Scientist: What surface does this 94-residue minibinder cover on its target, the Metanogen output domain-containing protein?

Colleague: A largely hydrophobic helical face with charged edges, plus the neighbouring N-terminal loop. The binder lays helices 1 and 3 across it. All structures and binding outcomes here are computed, not measured.

Scientist: The target sequence is: MTEIKDSELPNNPVEAQGMLIKAFYMKFGKDALPLIREICGKQGRALGLKIKKKLPDTKLTTVAKAFAQTYDPSEVKIVSLSEDQFRIRGTACPFGLENTSRELCEAVMEIDCEYFRAAVSDKINLTITSTIAAGDSYCEASYMIGEEKKK

The starting binder is: RRRRERLMEFMLDMMEQFFFVLNMGQEAMESGDSPAIEAARDALPEFLDDLEDEFDEFLEDDDDDDDEEDREAMREFLRIIKSNLREAQRELDN

Folding the sequences together gives this model.
Amino acid sequence: MTEIKDSELPNNPVEAQGMLIKAFYMKFGKDALPLIREICGKQGRALGLKIKKKLPDTKLTTVAKAFAQTYDPSEVKIVSLSEDQFRIRGTACPFGLENTSRELCEAVMEIDCEYFRAAVSDKINLTITSTIAAGDSYCEASYMIGEEKKK
Amino acid sequence: RRRRERLMEFMLDMMEQFFFVLNMGQEAMESGDSPAIEAARDALPEFLDDLEDEFDEFLEDDDDDDDEEDREAMREFLRIIKSNLREAQRELDN
């Protein structure tokens, strides 16, 4: 871990969360991933339960539109949206995880996965098809309502 | 080993407390309730003081040789948290 310059200080709470998570991961490596996933999941679930109370229904289309509206439309695009699938693409990582790892991105994205599980359905599964964290030019996530998993 | 596990648990606890405080501040702002906003505004300085005390106590309780990398990691953690909470306080004062 190294000294942070003034120009590298966070500009907003989401960047601050990302910087802390990244510092934690850089210090402890893979051992940090389950812990990051756990705290991110708790945060996402809480946010999902709140938005569920504010929306007219729990349809994926309703929740996905509300979710996408929280982002700058120049940075985020809905790729597809149906009753059982939502794909979204972003050109910037709001957590600042560029060039870290796919594994870290997957752990942090538990925020969004649990958000949709709480607001829409526990059967939501998240697939990250591309990620700036792994060096890709954009992030793309797919949420699908799947079969109930017994495991 | 045991010290690594203690540091990991401490840093995780600090992150979790930080996330909780951010949530409380945002919830107060969304409510538009002046007493809730004032309560959040008053709570932030106390949280910062408590956080610094916990940080100092952890460093004083370390029985092992000082690991400067660990100390720097913890100071960096605290710096990030403090920087963001000062911004949050300005927004609540808005």

Each candidate carries binder swaps and is compared with the parent sequence, the best so far. True or false: p.Arg4His, p.Met15His and p.Glu27Tyr together change binding very little.

Colleague: False; predicted binding deteriorates sharply. No reliable pose emerges. In the parent, Arg4 and Glu27 form salt bridges with target Asp31 and Lys50, while Met15 nestles against target Leu20, Ile21, Phe24 and Ile39. Removing both charges and putting polar histidine in that greasy patch could each hurt.

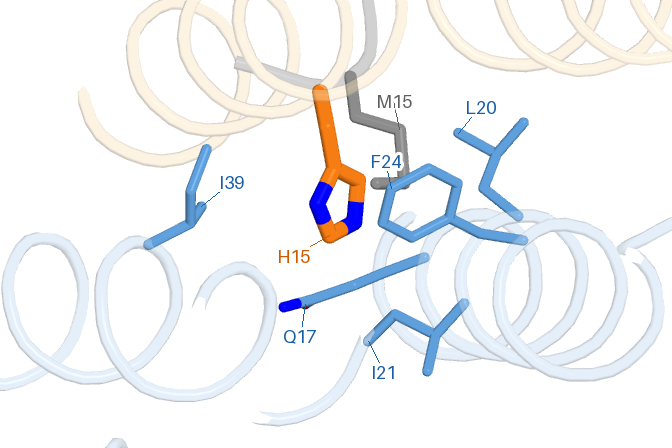
Binder p.Met15His near target Leu20, Ile21, Phe24 and Ile39, with the old side chain gray, the new orange and target residues blue. The close-ups each come from a single predicted structure, whose polar contacts are dashed; the text counts only contacts that most of the models share.

Scientist: Is complex formation favoured or disfavoured by p.Phe18Trp, p.Glu76Arg and p.Ile80Thr?

Colleague: Strongly disfavoured, the prediction says. Position 18 loses target Ala16, and position 76 its hydrogen bond to target Ile4's backbone. Smaller, polar Thr80 keeps target Met19 and Leu20 but releases Ile4, Pro10 and Ala16, probably loosening helix 3.

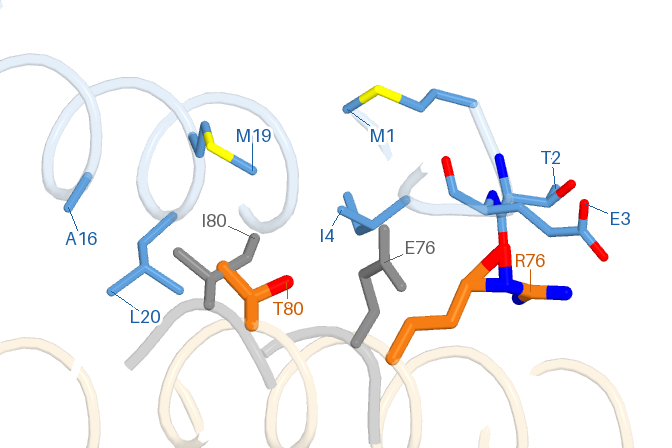
Binder p.Ile80Thr and p.Glu76Arg near target Glu3, Ile4, Met19 and Leu20.

Scientist: Do p.Glu30Asp, p.Phe77His and p.Ile80Asn leave binding unchanged?

Colleague: No, predicted binding falls steeply, with no dependable pose. Glu30 only grazed target Lys54, but Phe77 and Ile80 both covered target Leu20. Making that pair polar is the likelier cause.

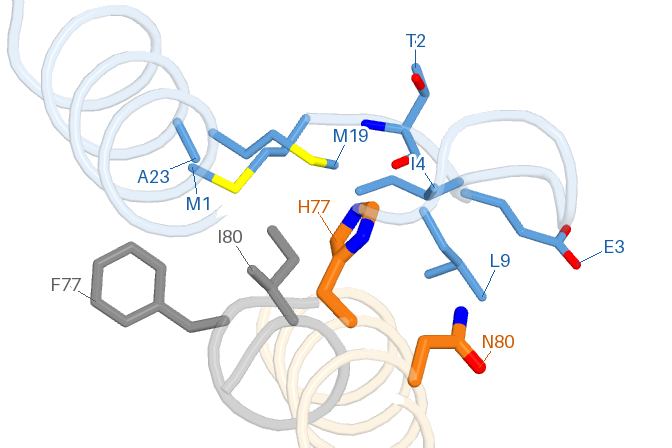
Binder p.Ile80Asn and p.Phe77His, overlaid on the parent's pose, near target Ile4, Met19 and Ala23.

Scientist: Which way do p.Leu12Ala and p.Asn23Asp shift affinity?

Colleague: Upward; predicted affinity rises, and this becomes the parent sequence. Ala12 retains target Phe24 and Leu35 but gives up Ile39. Asp23 hydrogen-bonds to target Gln43, which binder Phe19 now also touches. Its negative charge may suit nearby target Lys50, though neither swap is tested alone.

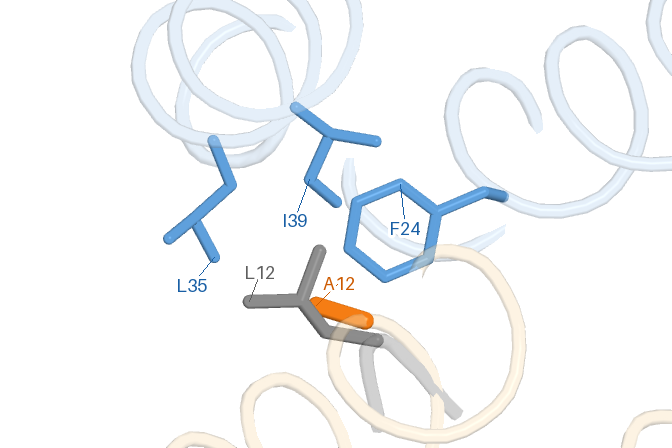
Binder p.Leu12Ala beside target Phe24, Leu35 and Ile39.

Scientist: True or false: p.Ala73Leu and p.Glu76Tyr make little difference.

Colleague: False; modelled binding improves, and both carry forward. Leu73 offers more hydrocarbon to target Lys27, which alanine already touched. Glu76 had no stable contact in this parent, whereas Tyr76 rests on target Ala23. Binder Arg79 also pairs with target Asp6, although Phe77 loses some packing.

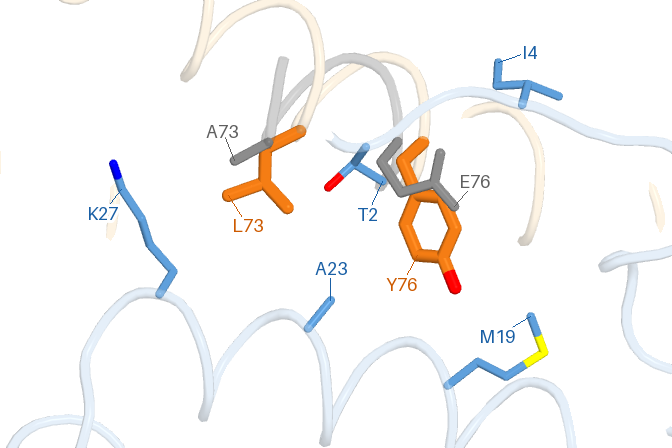
Binder p.Glu76Tyr and p.Ala73Leu near target Ala23 and Lys27.

Scientist: Do p.Phe18Leu and p.Phe19Ile favour or disfavour the complex?

Colleague: Neither, by prediction, so the parent stays. Leu18 merely brushes target Leu20, and Ile19 keeps target Gln17 and Gln43 while losing Ile21 and Ile39. Binder Asp23's hydrogen bond goes too. The contacts don't explain this tolerance.

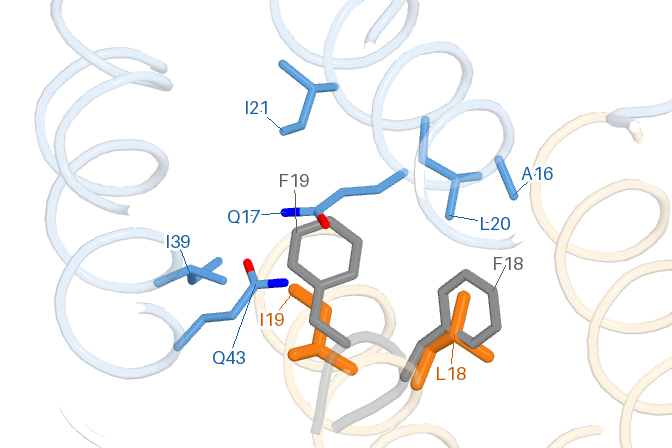
Binder p.Phe19Ile and p.Phe18Leu near target Gln17, Leu20, Ile21 and Gln43.

Scientist: Is binding unchanged with p.Tyr76Phe and p.Ile80Val?

Colleague: Yes, predicted binding is about level; neither is kept. Phe76 adds target Ile4 and Met19, while Val80 loses Met19 but holds Pro10, Ala16 and Leu20. Valine is threonine's size, hinting that polarity mattered in the Thr80 candidate.

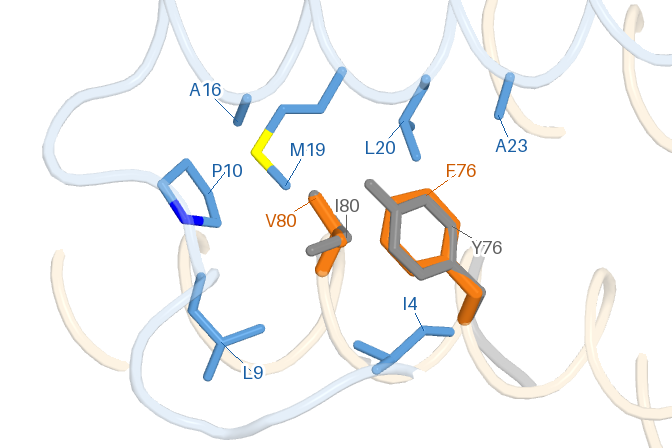
Binder p.Ile80Val and p.Tyr76Phe near target Ile4, Met19, Leu20 and Ala23.

Scientist: Predict the direction for p.Met8Phe and p.Arg79Phe.

Colleague: Downward; expected affinity drops a long way. Phe8 keeps methionine's partners and adds target Ala32, but binder Met11 loses target Phe28, and binder Asp23 loses target Gln43. Phe79 cannot keep the salt bridge to target Asp6. A rigid ring at position 8 may displace helix 1, though either swap could be responsible.

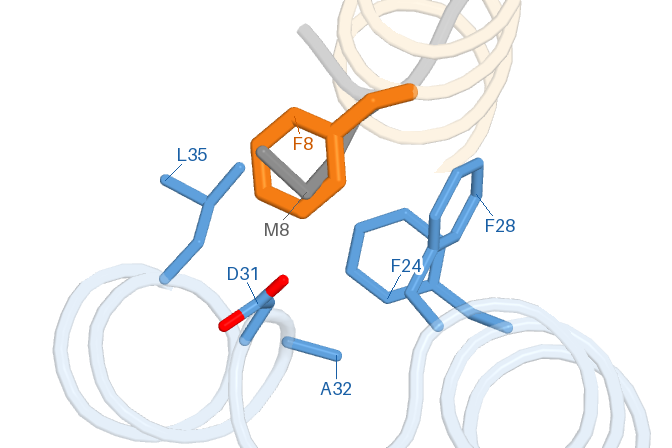
Binder p.Met8Phe among target Phe24, Phe28, Asp31, Ala32 and Leu35.

Scientist: True or false: p.Leu7Ile, p.Ala12Leu and p.Phe18Lys hardly alter binding.

Colleague: True, as modelled, so the parent stands. Ile7 still meets target Phe28, Leu12 regains target Ile39, and Lys18 keeps only target Leu20. Binder Phe19 shifts toward target Leu47, and binder Asp23 pairs with target Lys50. Alanine at 12 therefore looks dispensable.

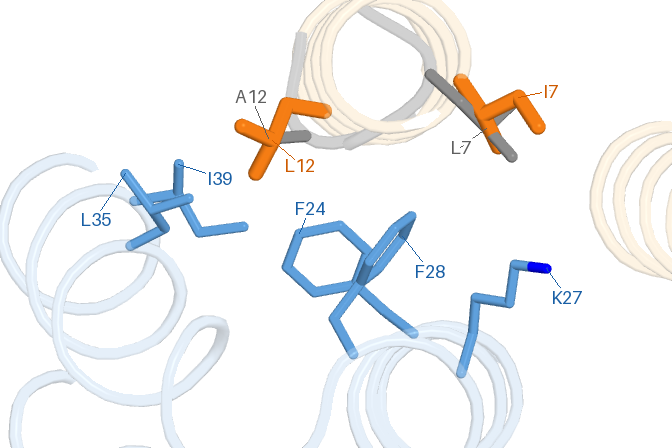
Binder p.Ala12Leu and p.Leu7Ile near target Phe24, Phe28, Leu35 and Ile39.

Scientist: Is the complex favoured or disfavoured by p.Leu22Ser, p.Ser83His and p.Ala88Gln?

Colleague: Favoured in the prediction, giving a new parent sequence. Ser83 touched only target Leu9; the longer His83 also reaches Pro10 and hydrogen-bonds to its backbone, plausibly securing the loop. Ser22 trades leucine's packing on target Pro13 for a glancing touch, and Gln88 just reaches that proline. Binder Phe20 also gains target Lys42, Gln43 and Ala46, so credit remains uncertain.

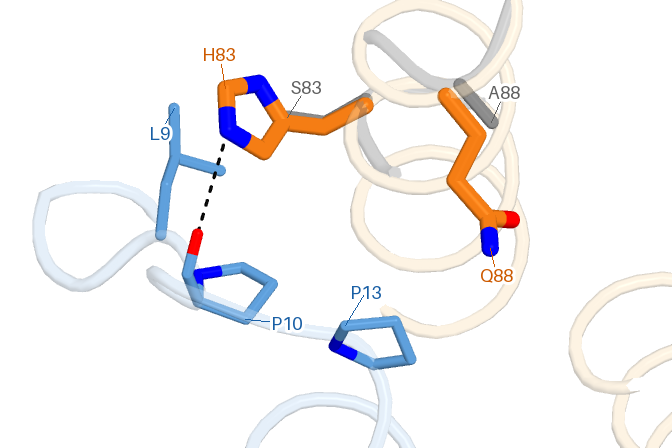
Binder p.Ser83His and p.Ala88Gln beside target Leu9, Pro10 and Pro13.

Scientist: Do p.Ile80Val and p.Asn84Thr leave binding as it is?

Colleague: Yes, computed binding barely moves; the parent is retained. Val80 again loses only target Met19, and Thr84 covers target Pro13 and Ala16 as asparagine did, so the packing is largely preserved.

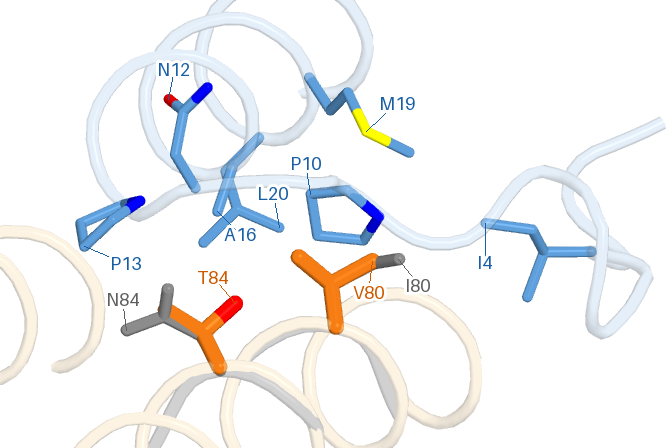
Binder p.Ile80Val and p.Asn84Thr near target Pro13, Ala16, Met19 and Leu20.

Scientist: Where do p.Glu16Trp, p.Glu72Lys and p.Asn84Val send affinity?

Colleague: In neither direction; predicted affinity is similar, and none carries forward. Trp16 replaces the salt bridge to target Lys42 with packing on Lys42 and Gln43, which binder Phe20 loses, perhaps an even trade. Lys72 drops a faint contact with target Thr2, and Val84 loses target Ala16.

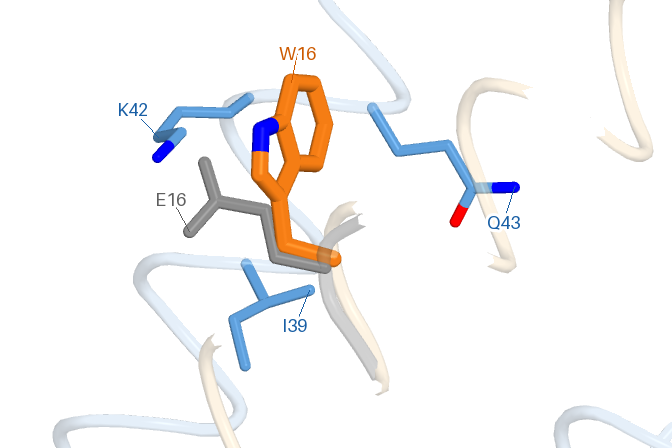
Binder p.Glu16Trp beside target Ile39, Lys42 and Gln43.

Scientist: True or false: p.Ile37Val and p.Asp53Arg change binding very little.

Colleague: True, according to the prediction, so the parent stays. Both sit in helix 2, without lasting target contact before or after.

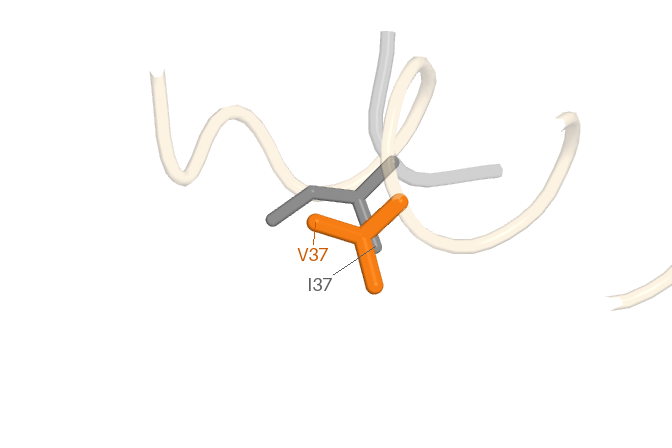
Binder p.Ile37Val, with no target residue close enough to draw.

Scientist: Do p.Glu69Arg and p.Tyr76Ile favour or disfavour the complex?

Colleague: Neither; modelled formation is about the same, and they aren't adopted. Position 69 makes no stable contact either way. Ile76 keeps target Ile4 but loses Ala23, which binder Phe77 picks up, possibly compensating.

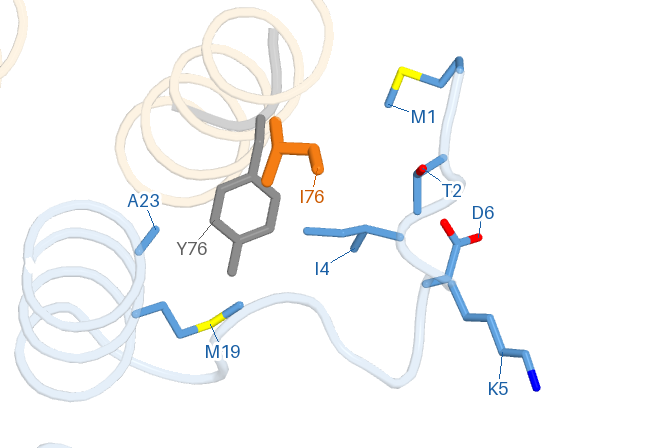
Binder p.Tyr76Ile near target Ile4, Met19 and Ala23.

Scientist: Is binding unchanged by p.Phe18Asp, p.Glu69Arg and p.Glu72Arg?

Colleague: Yes, essentially, as predicted; the parent remains. Asp18 loses target Ala16 but still touches Leu20, Arg69 stays clear, and Arg72 leans on target Thr2. Since position 18 accepts either charge, it is probably partly exposed.

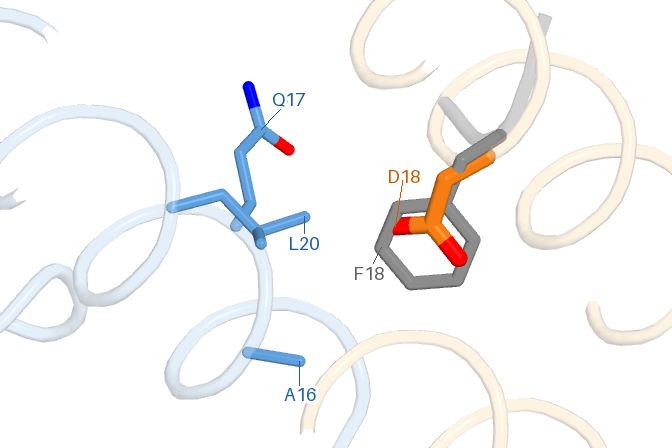
Binder p.Phe18Asp near target Ala16, Gln17 and Leu20.

Scientist: Which design is best overall?

Colleague: The one carrying p.Leu12Ala, p.Leu22Ser, p.Asn23Asp, p.Ala73Leu, p.Glu76Tyr, p.Ser83His and p.Ala88Gln. Its predicted binding far exceeds the start's, with a confidently modelled interface.

Its sequence is: RRRRERLMEFMADMMEQFFFVSDMGQEAMESGDSPAIEAARDALPEFLDDLEDEFDEFLEDDDDDDDEEDRELMRYFLRIIKHNLREQQRELDN

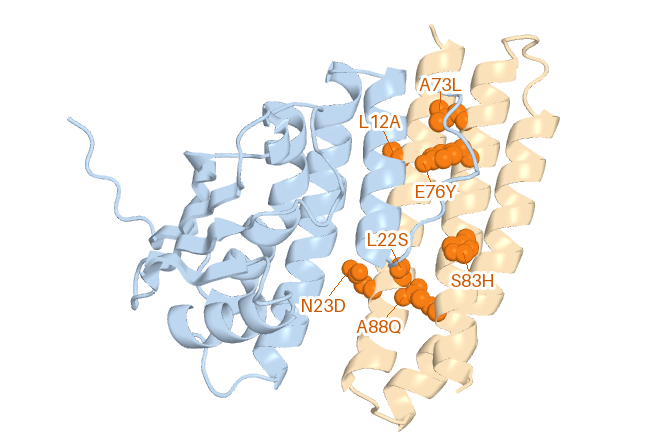
The final complex, target pale blue and binder pale orange, with side chains differing from the start as orange spheres.

Scientist: So what does this target want from a binder?

Colleague: The predictions favour a hydrophobic centre: binder Met8, Met11 and Met15 around target Phe24, and Phe77, Ile80 and Ile81 over target Leu20, with valine tolerated at 80. Around it, they favour complementary charges, with binder Arg4, Glu27 and Asp70 facing target Asp31, Lys50 and Lys27. The improved candidates add binder Asp23 against target Gln43, Leu73 and a ring or branched hydrophobe at 76, and His83 against the target's loop backbone. Binder positions 12, 16, 18 and 84 appear forgiving.

They argue against polar side chains at binder positions 15, 77 and 80, and against pairing phenylalanines at 8 and 79. These swaps all came in groups, so each position's individual role remains an inference.